User: A tyrosine on one of the target's helices meets both CDR1 and CDR3 of the starting nanobody. The target is a DUF3139 domain-containing protein from Flavobacterium, or possibly one domain of it.

Target: MKKYTLLTLLLVVTCISVLYWQYDYTPFYPVKHVGEEYVVDNIEKQSHPFNENLIKVLDYYNVDFKVCNGVVHVKNQLYANKALMYNYTRKAKDEMWFNDHHFAYYKQN

Starting nanobody: QVQLQESGGGLVQPGGSLRLSCAASGDFFNISPVGWYRQAPGHQRELVAVKSRNYYTHYTESVKGRFTISRDNARKMVYLQMNSLKPEDTAVYYCNAVRARDLGGIPVEYNYWGQGTQVTVSS

Here is the predicted structure of the unmutated complex.
């Protein structure tokens, strides 16, 4: 009982901790596709136009997010899917997407 | 699955007002843009207004300043307030709701439409 009870408790605590981490919000960072891999474009160049456009993309796809000091924050569980992060990044830079969906596109310089 | 039911259409004189309502049933929480479209006889269906959940509202140019779209998420209602109506506003008006997901570069979009409500503006 002692050994298996302790292991069970450790597994439960670990599962609970992972669940709480998944619901925390973190600043959105752009994701790019290099070769066959998705990598964070972490130069921290989250411009105001990019964040304004990203809000419209995330709102369209009903993604849970917050805006803090002009910066979009998403739940940590989203980062488990780099392909989604990449596609939201790409759409936020795609003026054609905005025109097709009747949203104003905030041009980057 | 979302079902939409429009109401509030009718016959009105030029300069009059109407308020269209669209009642949603089903899972409205996952709906982001809602909208109103209209179709006159012999014409293609055209966008009138679209409203995202919280961050964007757009009107076609011919209705700006006269029409107002609004959304009550708690009551699952979408509205179109139409003021200063003109004969060219005569059409069947359709409520639209979109549920969209992006599955790693494969967008999946479900469009839900109501049956339409007739608005007739005649002198």
């Amino acid at each position: 009982m002692k050994k298996y009870t302790l292991l069970t408790l450790l597994l439960v605590v670990t599962c609970i901790s992972v669940l709480y981490w998944q619901y925390d919000y973190t600043p959105f960072y752009p994701v790019k596709h290099v070769g066959e891999e998705y990598v964070v474009d972490n130069i921290e160049k989250q411009s105001h136009p990019f964040n304004e456009n990203l809000i419209k993309v995330l709102d369209y796809y009903n993604v849970d997010f917050k805006v803090c000091n002009g910066v979009v924050h998403v739940k940590n569980q989203l980062y488990a899917n780099k392909a989604l992060m990449y596609n939201y990044t790409r759409k936020a830079k795609d003026e054609m997407w905005f025109n097709d969906h009747h949203f104003a596109y905030y041009k980057q310089n | 699955q979302v079902q939409l039911q429009e109401s509030g259409g009718g016959l009105v004189q030029p300069g009059g007002s109407l308020r269209l309502s669209c009642a949603a049933s089903g899972d409205f929480f996952n709906i982001s843009p809602v909208g109103w479209y209209r179709q006159a006889p012999g014409h293609q269906r055209e966008l009138v207004a679209v409203k995202s959940r919280n961050y964007y509202t757009h009107y076609t140019e011919s209705v700006k300043g006269r029409f107002t779209i609004s959304r009550d998420n708690a009551r699952k209602m979408v509205y179109l307030q139409m003021n200063s109506l003109k004969p060219e506003d005569t059409a069947v008006y359709y409520c639209n709701a979109v549920r969209a997901r992006d599955l790693g570069g494969i967008p999946v979009e479900y469009n839900y439409w109501g049956q339409g409500t007739q608005v007739t503006v005649s002198s």

How are changes to the nanobody judged?

Model: All structures and effects here come from prediction, not measurement. Each trial is compared with the template, the best design so far. Numbering is sequential along each chain.

User: What does P33->S + P107->L do? In CDR1, P33 rests against that tyrosine, target Y60; in CDR3, P107 grazes target Y61.

Model: Computed binding goes up, and both changes enter the template. S33 only brushes Y60, while L107 nestles among target Y61, N87, Y88 and K91. Filling that largely hydrophobic pocket probably outweighs a lost salt bridge from binder D102 to K91, though neither change is tested alone.

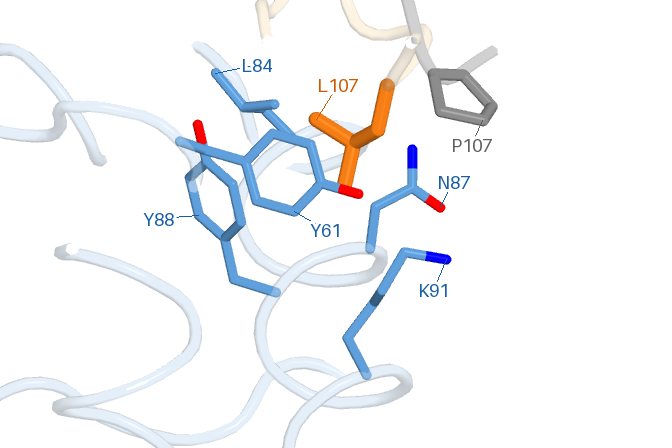
P107->L beside target Y61, L84, N87, Y88 and K91, with the old side chain gray, the new one orange and target residues blue. Here and below, any dashes link polar atoms that lie close in one sampled model; the text goes by what most predictions agree on, which may be fewer bonds.

User: And R53->K? This CDR2 arginine hydrogen-bonds to target N62.

Model: Predicted binding is unchanged, so R53 stays. Lysine, also long and positive, makes the same bond.

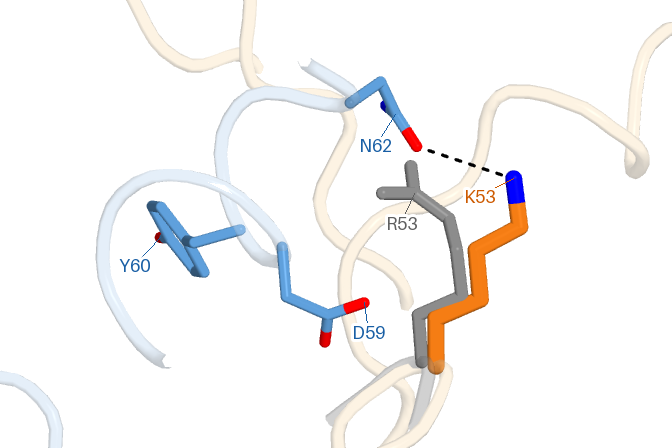
R53->K with target D59, Y60 and N62.

User: What about S32->W + N54->H? S32 in CDR1 touches target Y60 and bonds to its backbone; N54 in CDR2 hydrogen-bonds to target D59.

Model: The design is far less likely to bind, by the model, which finds no reliable placement for it. Tryptophan may be too bulky so near the helix, but histidine could also be responsible.

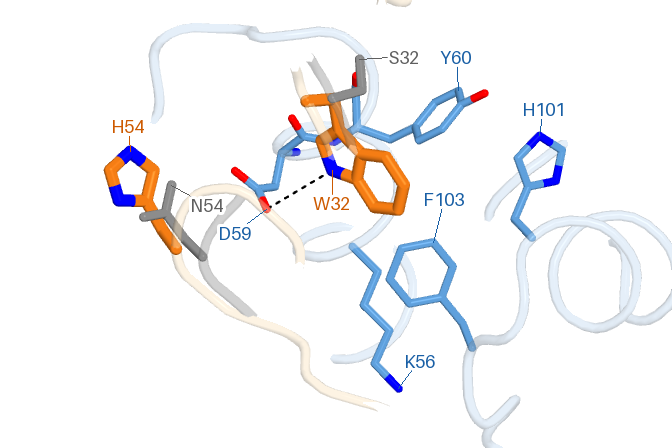
S32->W + N54->H with target K56, D59, Y60, H101 and F103.

User: In CDR3, G105 bonds through its backbone to target N87. How does G105->S fare?

Model: Predicted affinity increases, and S105 joins the template. It keeps that bond and adds one to target N81, which binder G104's backbone now reaches too. Binder R53 also gains a salt bridge to target D59. The small hydroxyl plausibly helps anchor the loop against this polar patch.

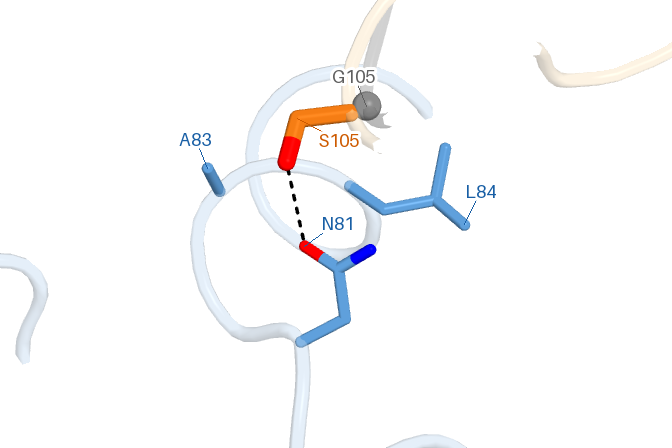
G105->S with target N81, A83 and L84.

User: Then S105->N, replacing the serine bonded to target N81 and N87?

Model: Computed binding drops sharply. N105 makes no lasting contact, binder G104 loses N81, and binder L107 loses target L84 and N87. Asparagine is polar too, but perhaps too large where glycine and serine fit.

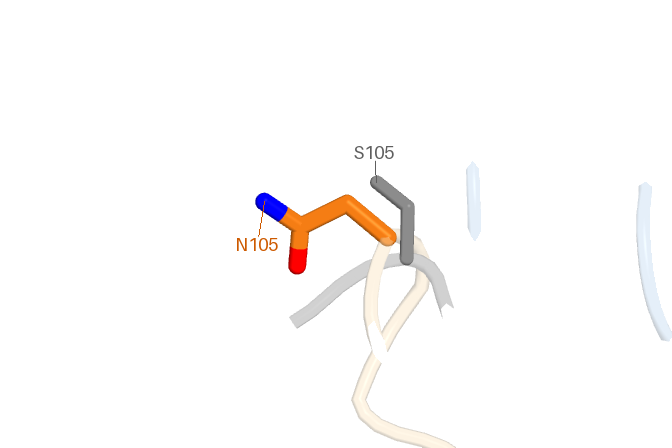
S105->N, with the previous binder overlaid on the new pose.

User: What happens with D102->P? This CDR3 aspartate lies against target L84.

Model: It is predicted to strengthen binding and is carried forward. P102 touches both L84 and target Y61. A nonpolar ring likely suits these neighbours better than a charge without its salt bridge, and may stiffen the loop.

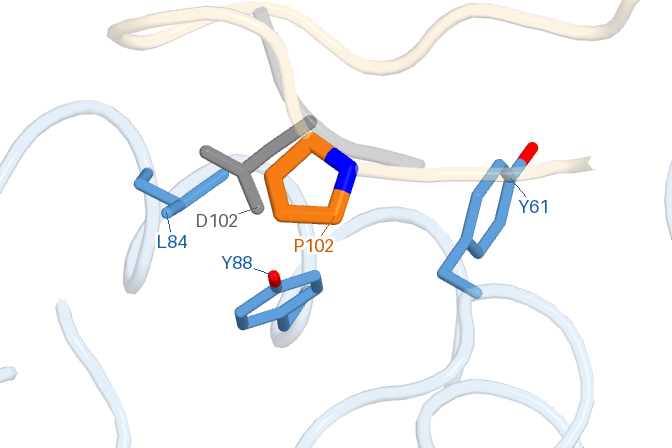
D102->P with target Y61, L84 and Y88.

User: And G104->D + S105->G in CDR3? Both old residues bond to target N81, and S105 also to target N87.

Model: Predicted binding is greatly reduced, so the template stands. D104 has no stable partner, and G105 keeps only the backbone bond to N87. Losing both links to N81 is a plausible cause, though the changes' shares cannot be separated.

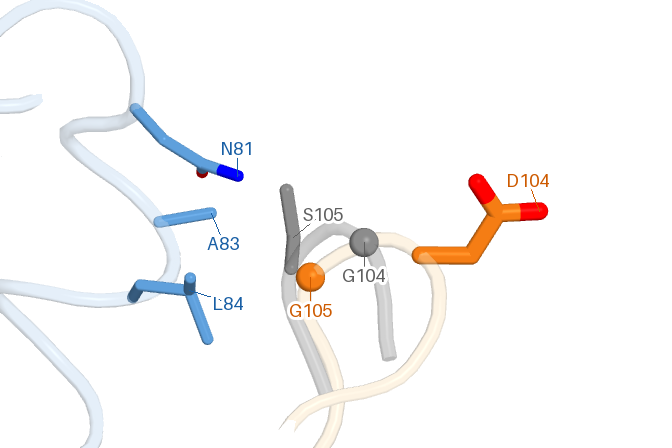
G104->D + S105->G with target N81, A83 and L84.

User: E109 in CDR3 leans on target Y60 and hydrogen-bonds to it, Y61 and H101. What does E109->D do?

Model: Predicted affinity decreases steeply. D109 bonds only to Y60, the nanobody shifts, and binder R53 loses its salt bridge. Aspartate keeps the charge but, one carbon shorter, apparently cannot reach all three partners.

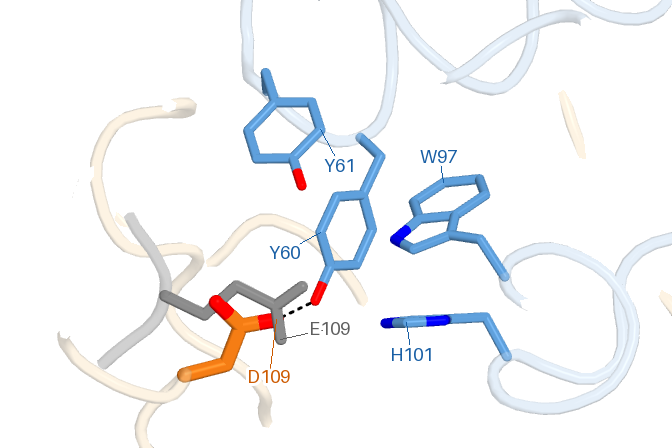
E109->D with target Y60, Y61, W97 and H101.

User: How about L107->F? The leucine sits among target Y61, L84, N87, Y88 and K91.

Model: Computed binding goes down a long way. F107 touches the same residues, so its contacts do not explain the fall. Binder S105 loses its bond to target N81, hinting that the ring displaces the loop.

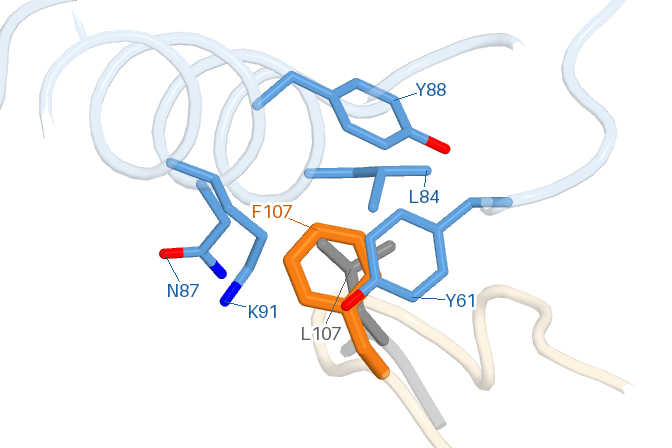
L107->F with target Y61, L84, N87, Y88 and K91.

User: And L107->Y + E109->Y, replacing that pocket leucine and the glutamate bonded to target Y60, Y61 and H101?

Model: The pair is predicted to weaken binding severely. Y107 bonds to target Y88 but loses target N87 and K91; Y109 touches Y60 and bonds only to Y61. The nanobody shifts, pulling binder L47 and V50 off target H102. Either ring could be a poor fit.

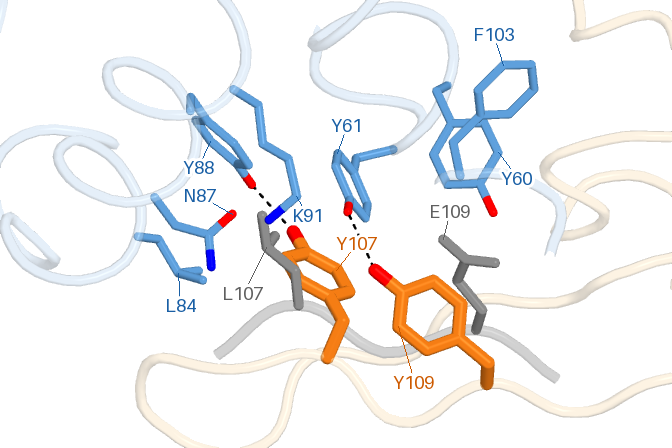
L107->Y + E109->Y with target Y60, Y61, L84, N87, Y88, K91 and F103.

User: What about E109->F alone, at the same site by target Y60, Y61 and H101?

Model: By the model, binding becomes much less likely, and no trustworthy arrangement emerges. Phenylalanine cannot make glutamate's side-chain hydrogen bonds, which fits a need for both polarity and reach.

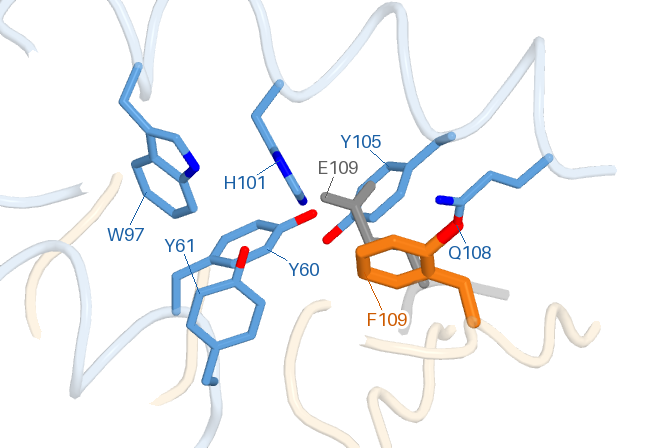
E109->F with target Y60, Y61, W97, H101, Y105 and Q108.

User: S33 in CDR1 only skims target Y60. What does S33->R bring?

Model: Predicted affinity stays about level, and S33 remains. Arginine reaches the backbone of target H101, but the bond may only offset the cost of ordering a flexible side chain.

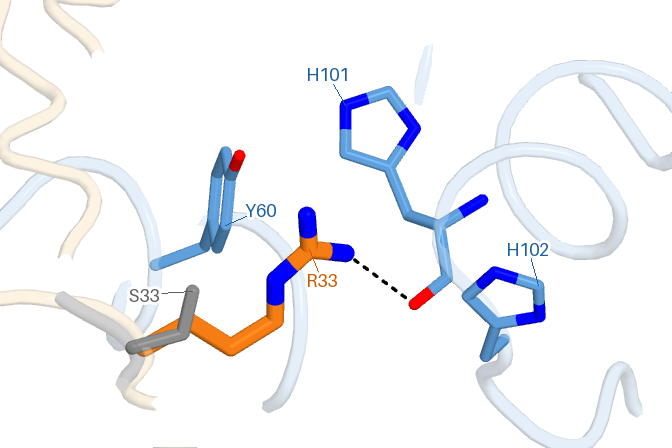
S33->R with target Y60, H101 and H102.

User: And Y55->F? This CDR2 tyrosine lies against target I55 and D59.

Model: Computed binding hardly moves, so the template keeps Y55. Phenylalanine holds both contacts, suggesting the hydroxyl is dispensable.

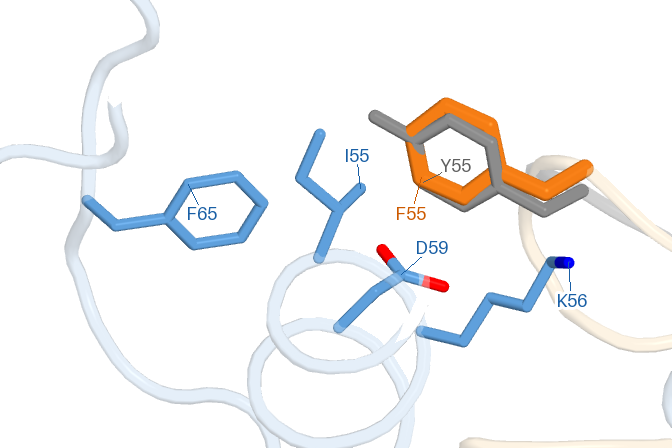
Y55->F with target I55, K56, D59 and F65.

User: What of H58->S, where the CDR2 histidine rests on target H102?

Model: Predicted binding is essentially unchanged, and H58 stays. Serine scarcely reaches H102, but binder L47, V50 and Y56 also border that residue and may suffice.

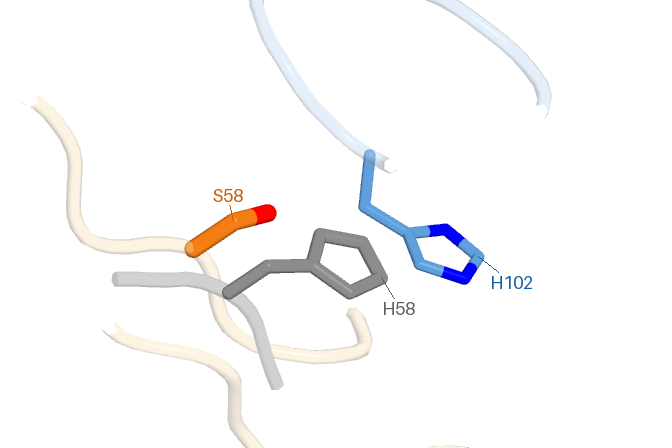
H58->S with target H102.

User: How does S32->L + G104->S do? S32 touches target Y60 and bonds to its backbone; G104's backbone bonds to target N81.

Model: Predicted binding is reduced, and neither change is kept. S104 preserves its backbone bond, whereas L32 has no consistent contact and nearby binder N30 loses target N62. That points toward the leucine, without isolating it.

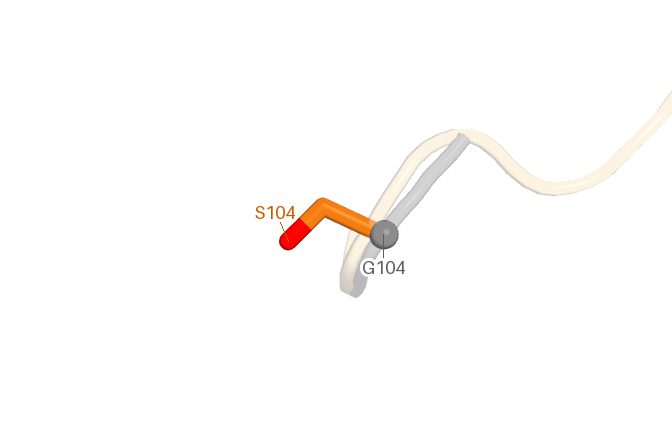
Close-up of G104->S.

User: And L107->N, in the pocket lined by target Y61, L84, N87, Y88 and K91?

Model: Computed binding falls heavily. N107 touches only Y61 and Y88, hydrogen-bonding to the latter, and binder S105 loses both its bonds. Asparagine is close to leucine in size, so its polarity is the likely problem.

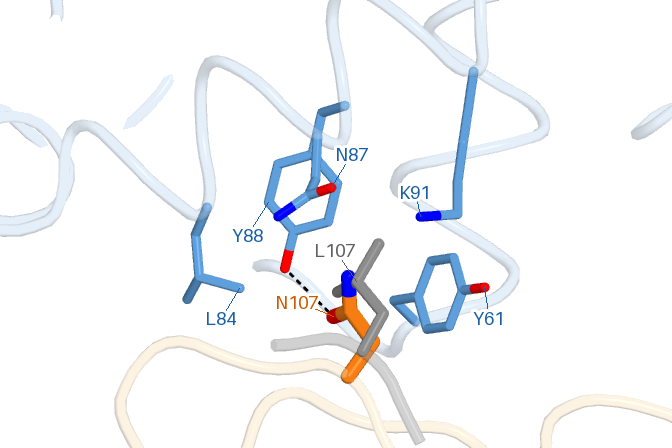
L107->N with target Y61, L84, N87, Y88 and K91.

User: Which design is best overall?

Model: The template carrying P33->S + D102->P + G105->S + P107->L. Its predicted binding is far stronger than the start's, and its interface is modelled with confidence.

Final nanobody: QVQLQESGGGLVQPGGSLRLSCAASGDFFNISSVGWYRQAPGHQRELVAVKSRNYYTHYTESVKGRFTISRDNARKMVYLQMNSLKPEDTAVYYCNAVRARPLGSILVEYNYWGQGTQVTVSS

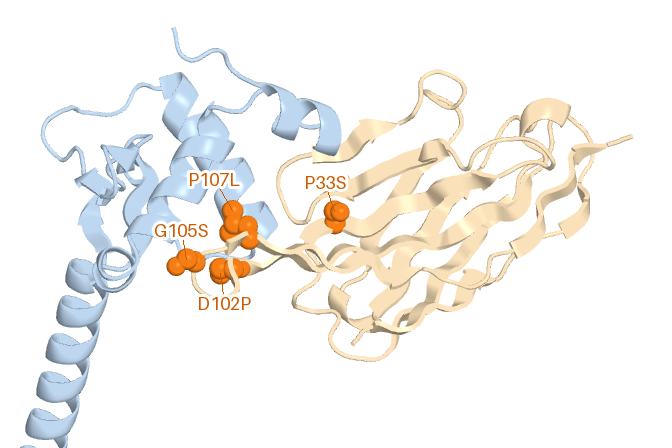
The final complex, target pale blue and binder pale orange, with side chains that differ from the start as orange spheres.

User: What does this target want from a binder?

Model: The predictions favor a closely fitted CDR3: leucine at 107 in the pocket by target Y61, L84 and Y88; glutamate at 109, spanning target Y60, Y61 and H101; proline at 102 against target Y61 and L84; and serine at 105, bonded to target N81 and N87. Small residues at binder 32 and 104 look safest, though they change only in paired trials.

CDR2 covers target D59, H102 and F103, and tolerates the swaps tried at binder 53, 55 and 58, as CDR1 does arginine at 33. The predictions disfavor aromatic rings at 107 or 109, asparagine at 105 or 107, and a shorter acid at 109.